The target was Extradiol ring-cleavage dioxygenase LigAB LigA subunit domain-containing protein, from bacteria.

Target sequence: MGNVERCDKTLPVNEMIFYVRRDARLRERWTTDLEGLCREFGLSRPEYEALRDKDVRRLNEMGVHQYLIPQILRLFYGAALNANTHPALEAYQRAFPEETAKAFALAERLERRTRS

Starting minibinder sequence: SKLRAFMIALFIAVALVAAGNEKKASALFDELEKVLKEEFGLDDPAFIEDYRNFRENVFKAPTAEEKADHMDDFLEKLLEALQ

Modelled complex:
Amino acid sequence: MGNVERCDKTLPVNEMIFYVRRDARLRERWTTDLEGLCREFGLSRPEYEALRDKDVRRLNEMGVHQYLIPQILRLFYGAALNANTHPALEAYQRAFPEETAKAFALAERLERRTRS
Amino acid sequence: SKLRAFMIALFIAVALVAAGNEKKASALFDELEKVLKEEFGLDDPAFIEDYRNFRENVFKAPTAEEKADHMDDFLEKLLEALQ
């Protein structure tokens, strides 16, 4: 059972991400024909542009669920990257610098005091 | 905004496991458990058990994609608990 019906958003992007995560052919199209994929799911031009540009702030402003944004970024960048250099975290830093800095400060402080 | 900071830190923890830095990842997961209890008031034993099971599943999952799927599942439970 999918979670699309439990989402509070009506944006087609929320539905598209649900199916893209669960269908390898759609996932491959994410990199090869994102515009066509967006058209099939009924995304507006601004929604497609926000995805194309990896514009985390704009996606958030349009009403994309906060928990879906990391999934979107993983579709672009993959899941298995070095945490210190992950491009998804750079996108978050640009969009939400205070929250991102807090998360990194917590992680960095623990690294220097691992047994604390 | 504290929810967004938590989600970013959780992503860092999962990425650390995927990168093989299990000691640092474990320490971050321990700290995030405190944040759930102290900042979000989510100290119900059943919820904390779900967090700990998710954490164990991240370590056990064989691929970064499967680790990320576990994170997505936990985030759904977290958002339900905060409603």

All structures and binding effects described here were predicted by computation, not measured.

## Mutant 1

Predicted binding was weaker with I12L+A68K than with the starting design. Binder I12 in helix 1 had rested against target L89, A103 and F104, and binder A68 in helix 4 against target R74. Lysine may have been repelled by that arginine, but the mutant could not be placed reliably, and neither change was tested alone.

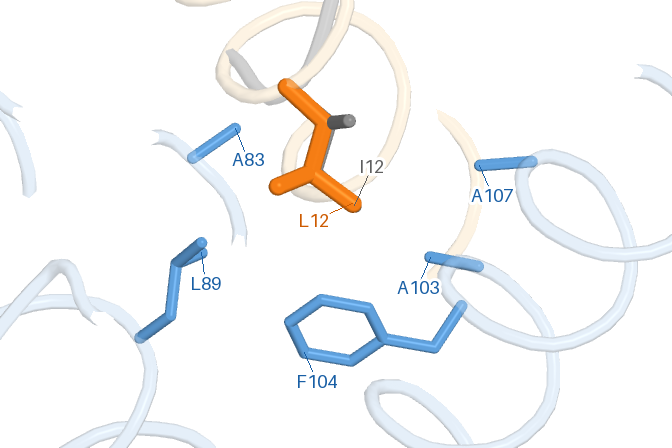
I12L overlaid on the earlier pose near target L89, A103 and F104, with the old side chain gray, the new one orange and target residues blue. Only one of the repeated predictions is pictured each time, with dashes for its possible hydrogen bonds; the text counts only contacts that most of the models share.

## Mutant 2

M7Q+A9E+D72L+L75P was expected to reduce affinity. No dependable complex emerged. Binder M7 and L75 had contacted target Y67, binder A9 had met target A103, and binder D72 had formed salt bridges with target R21 and R74. Added polarity in helix 1 or a proline disrupting helix 4 could each have contributed.

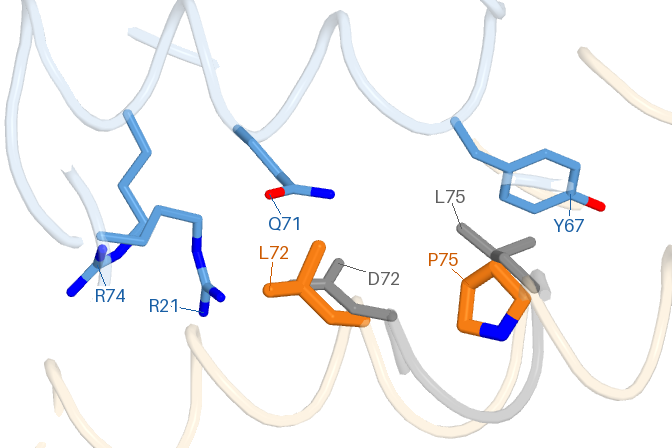
D72L+L75P near target R21, Y67, Q71 and R74.

## Mutant 3

R4W+A15L weakened predicted binding. In helix 1, binder R4 had hydrogen-bonded to target Q66 and paired with target E99, while binder A15 had grazed target L81. Tryptophan could not supply the salt bridge, but the mutant's uncertain placement left the cause open.

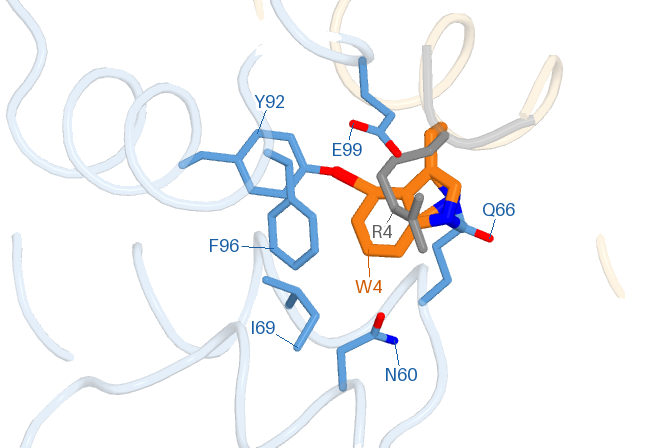
R4W near target Q66, F96 and E99.

## Mutant 4

S1D+E80H left predicted binding about the same and was not kept. The binder's first residue remained at the fringe, brushing target Q66 as well as E99. In helix 4, histidine lost the contact of binder E80 with target R6, suggesting that it contributed little.

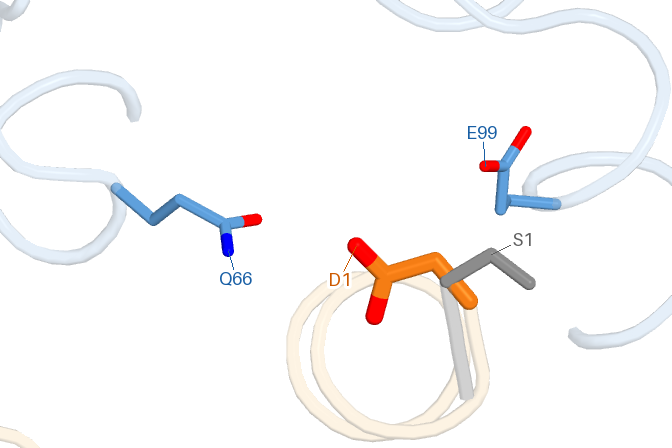
S1D near target Q66 and E99.

## Mutant 5

Lower affinity was expected for A5R+F11V+E65R+A68W. Binder F11 in helix 1 had lain against target H86, A88 and L89, a surface that valine would probably cover less fully. The other changes put arginines near target E99 and R27 and a bulky ring beside target R74. Without a trustworthy bound structure, their roles remained unresolved.

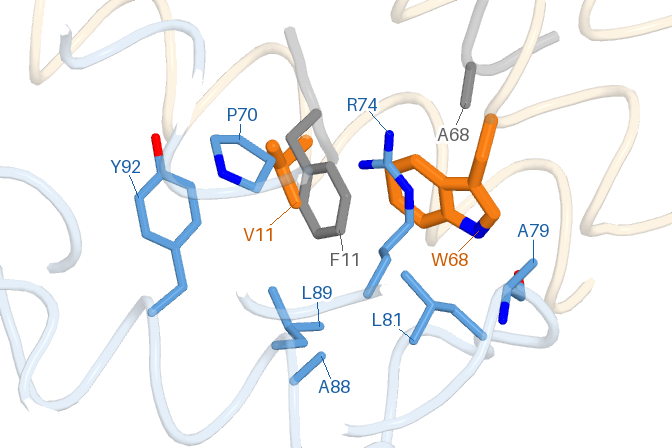
F11V+A68W near target R74, A88 and L89.

## Mutant 6

With L16M+E80Q, predicted affinity was essentially unchanged, and the starting design remained the running best. Binder M16 in helix 1 skimmed target A83 and A107, where leucine had made no lasting contact. Replacing binder E80 again removed the contact with target R6 at no apparent cost.

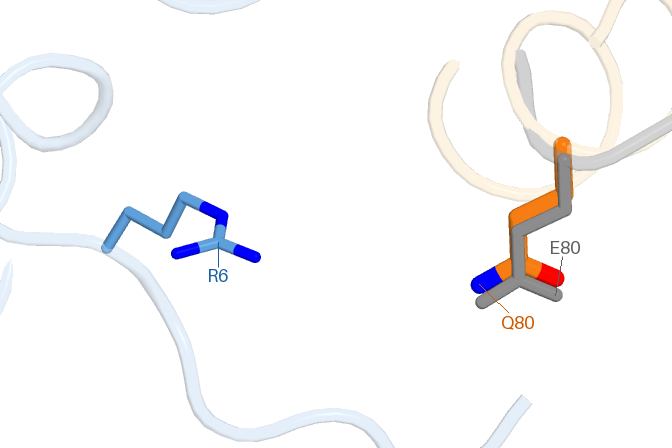
E80Q beside target R6.

## Mutant 7

A27E+A64V+A68W+D72N was predicted to bind more weakly. Binder A27 in helix 2 had been peripheral, while A64, A68 and D72 in helix 4 had faced the target surface around A79, R74 and R21. The new contacts could not be established. Every mutant that enlarged binder A68 fared worse, hinting at crowding near target R74, though each carried other changes.

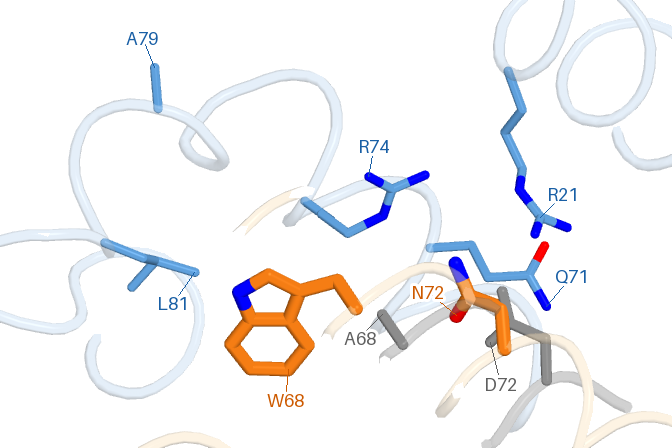
D72N+A68W near target R21, Q71 and R74.

## Mutant 8

A64P made little difference to predicted binding and was not carried forward. Binder P64 kept the contact with target A79 and added target A80. Its position near the beginning of helix 4, where a backbone NH is less needed, may explain why proline was tolerated.

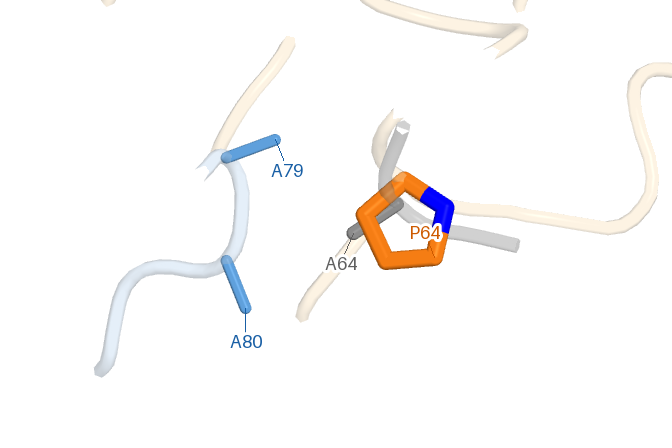
A64P beside target A79 and A80.

## Mutant 9

Predicted affinity held about level with R4E, leaving the running best unchanged. Binder E4 retained the hydrogen bond to target Q66 and contact with target F96, but the salt bridge to target E99 became a close approach of like charges. Elsewhere, gains such as binder F11 meeting target Y92 may have offset this and other losses.

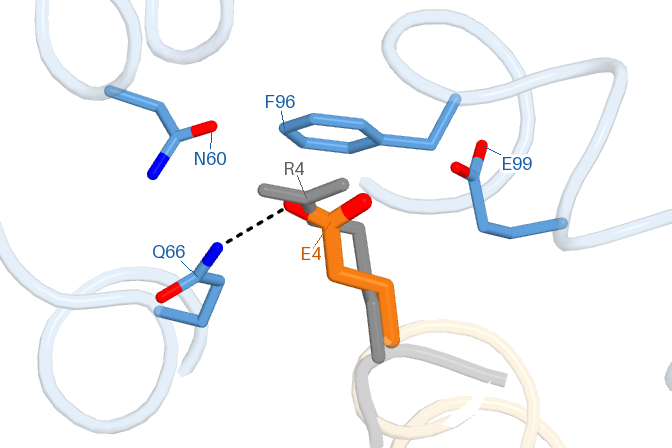
R4E near target Q66, F96 and E99.

## Mutant 10

V35I+L79H strengthened predicted binding and became the running best. In helix 4, binder H79 kept leucine's contact with target Y67 and also reached target H65, plausibly because its polar ring suited these aromatic neighbors. Binder I35 in helix 2 gained only a glancing contact with target L106. The contacts pointed toward H79, but neither change was isolated.

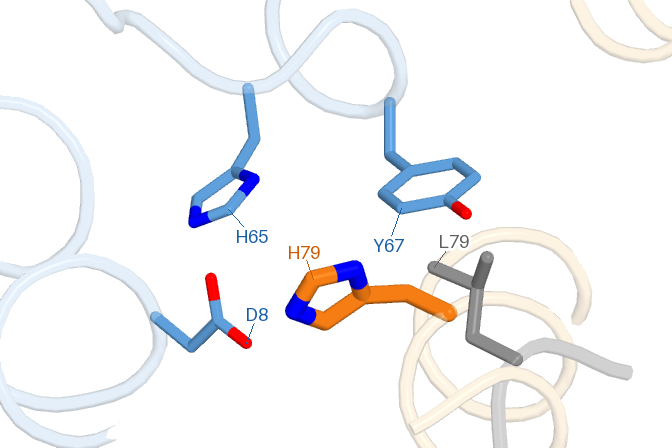
L79H near target H65 and Y67.

## Mutant 11

M7I was expected to enhance affinity greatly and was carried forward. Binder I7 in helix 1 met target Q66, Y67 and P70, just as methionine had, so its own contacts did not explain the gain. The stiffer, branched side chain may have reseated the binder: its F11 gained target P70 and Y92 while leaving L81, and its E76 formed a salt bridge with target R22.

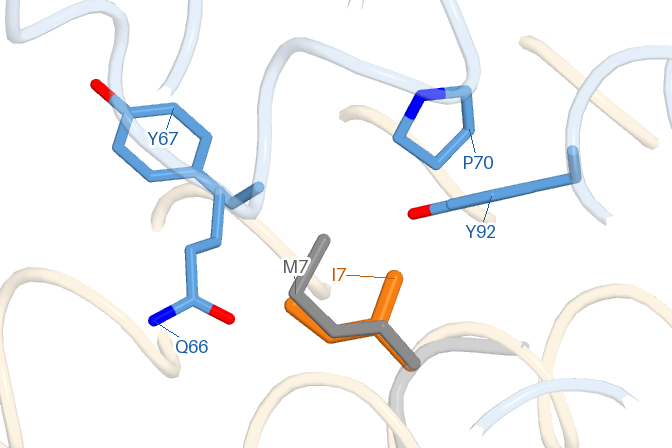
M7I near target Q66, Y67, P70 and Y92.

## Mutant 12

With I12P, predicted binding was far weaker than for the running best. Binder P12 still touched target L89 but lost target A103 and F104, and binder I7 and A9 also lost contacts. Proline probably both underfilled this hydrophobic patch and distorted the middle of helix 1.

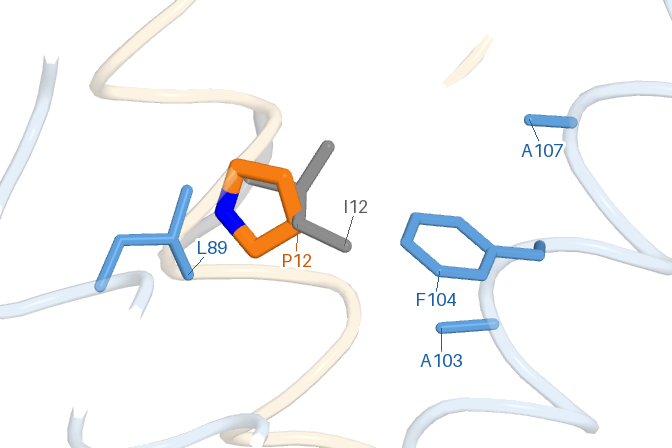
I12P near target L89, A103 and F104.

## Mutant 13

A5V+K24V+D69R+D72Q gave stronger predicted binding and became the running best. Binder V5 in helix 1 extended the contact with target E99 to K102 and A103. In helix 4, binder Q72 traded a salt bridge with target R74 for hydrogen bonds to the backbone of target Y67 and Q71, which its longer side chain and amide could supply.

These gains may have outweighed the apparent costs. Binder V24 in helix 2 lost the salt bridge to target E111, and binder R69 lost the pairing with target R21 and sat near the like-charged target R27. No single change could be credited.

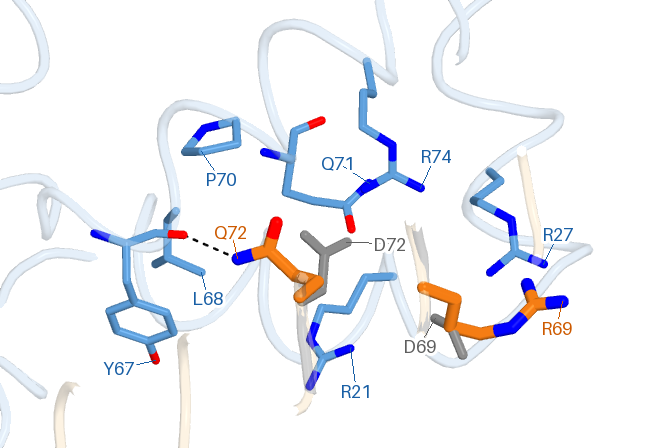
D72Q+D69R near target R21, R27, Y67, Q71 and R74.

## Mutant 14

A large drop in affinity was predicted for L75H. Binder L75 in helix 4 had nestled against target Y67 and P70, which histidine scarcely reached. Binder I7 also lost target P70, and binder Q72 lost its hydrogen bond to target Y67. A polar ring seemed a poor substitute for leucine in this nonpolar cluster.

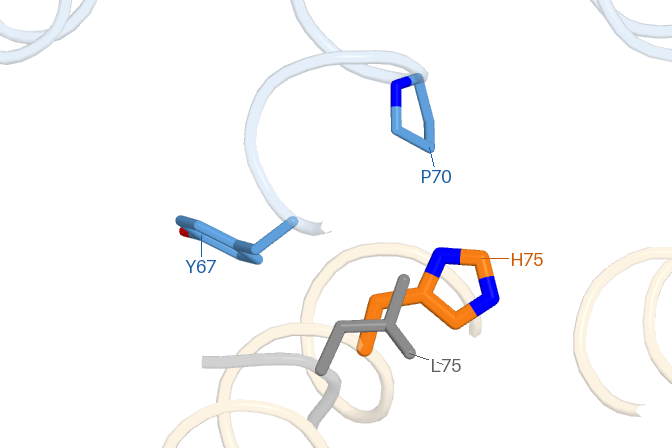
L75H beside target Y67 and P70.

## Mutant 15

R4E, now made on mutant 13, was expected to reduce affinity sharply. Binder R4 had hydrogen-bonded to target N60, contacted target Q66 and F96, and paired with target E99. The mutant yielded no credible bound arrangement. Because the same change was neutral in mutant 9, charge repulsion alone was an insufficient explanation, and the later interface may have depended more on arginine's reach.

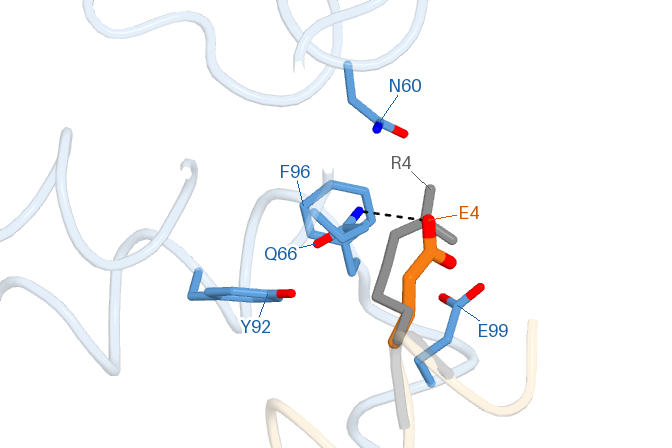
R4E near target N60, Q66, F96 and E99.

## Mutant 16

Predicted binding weakened with E65A. Binder E65 in helix 4 had leaned on target A79, whereas alanine only brushed target R74 and A79. Binder L75 also lost target Y67. The shorter side chain may have loosened this helix's fit, even though binder R69 no longer lay close to target R27.

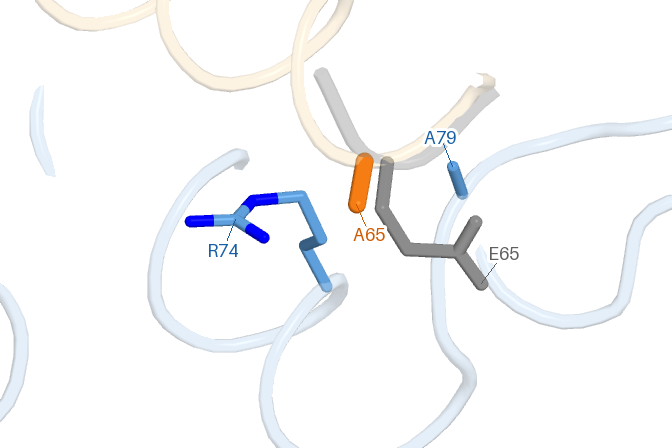
E65A beside target R74 and A79.

## Mutant 17

F11Y+A15Q+E31D+A64T was predicted to bind much more weakly. Binder Y11 kept target P70, A88 and L89 but lost Y92, and binder Y11, Q15 and T64 all converged on target L81. In helix 2, the shorter binder D31 kept target L110 but lost L106. Polar groups around a leucine and reduced packing were both plausible causes that could not be separated.

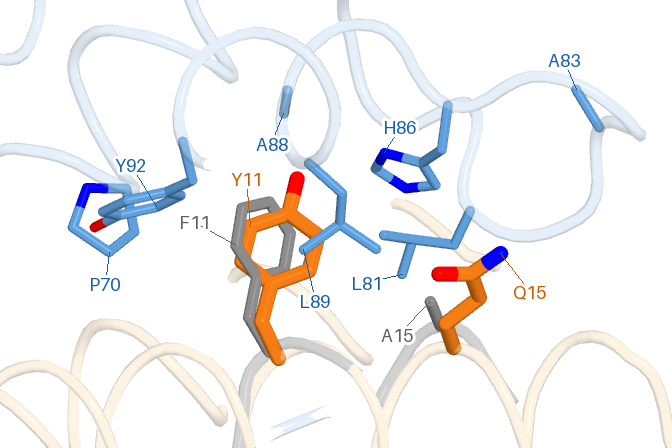
F11Y+A15Q near target P70, L81, L89 and Y92.

## Final design

Mutant 13 was the best overall, with far stronger predicted binding than the starting design. It carried A5V+M7I+K24V+V35I+D69R+D72Q+L79H.

Final sequence: SKLRVFIIALFIAVALVAAGNEKVASALFDELEKILKEEFGLDDPAFIEDYRNFRENVFKAPTAEEKARHMQDFLEKLHEALQ

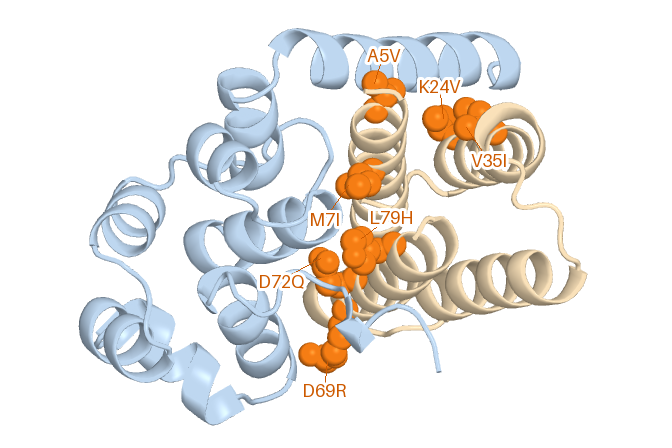
The final complex, with the target pale blue, the binder pale orange and side chains that differ from the start as orange spheres.

## What the predictions favored

The predictions favored a nonpolar face on binder helix 1: isoleucine at 7 against target Y67 and P70, I8 and F11 around target Y92, and I12 against target L89, A103 and F104. M7I was the only gain traced to a single change. Beside this face, the final design preferred arginine at 4, near target N60 and E99.

In binder helix 4, they favored leucine at 75 against target Y67 and P70, and glutamate over alanine at 65. Binder Q72, bonding to the target backbone, and H79, beside target H65, were supported only in combination with other changes. Binder D73 and E76 supplied acidic partners for the target's R21 and R22 patch, while binder L28 and E31 in helix 2 covered target L106 and L110.

The clearest things to avoid in the binder were proline at 12, histidine at 75 and, in the final design, glutamate at 4. Larger residues at 68 and replacements for F11 were also disfavored, though only on the evidence of combined changes.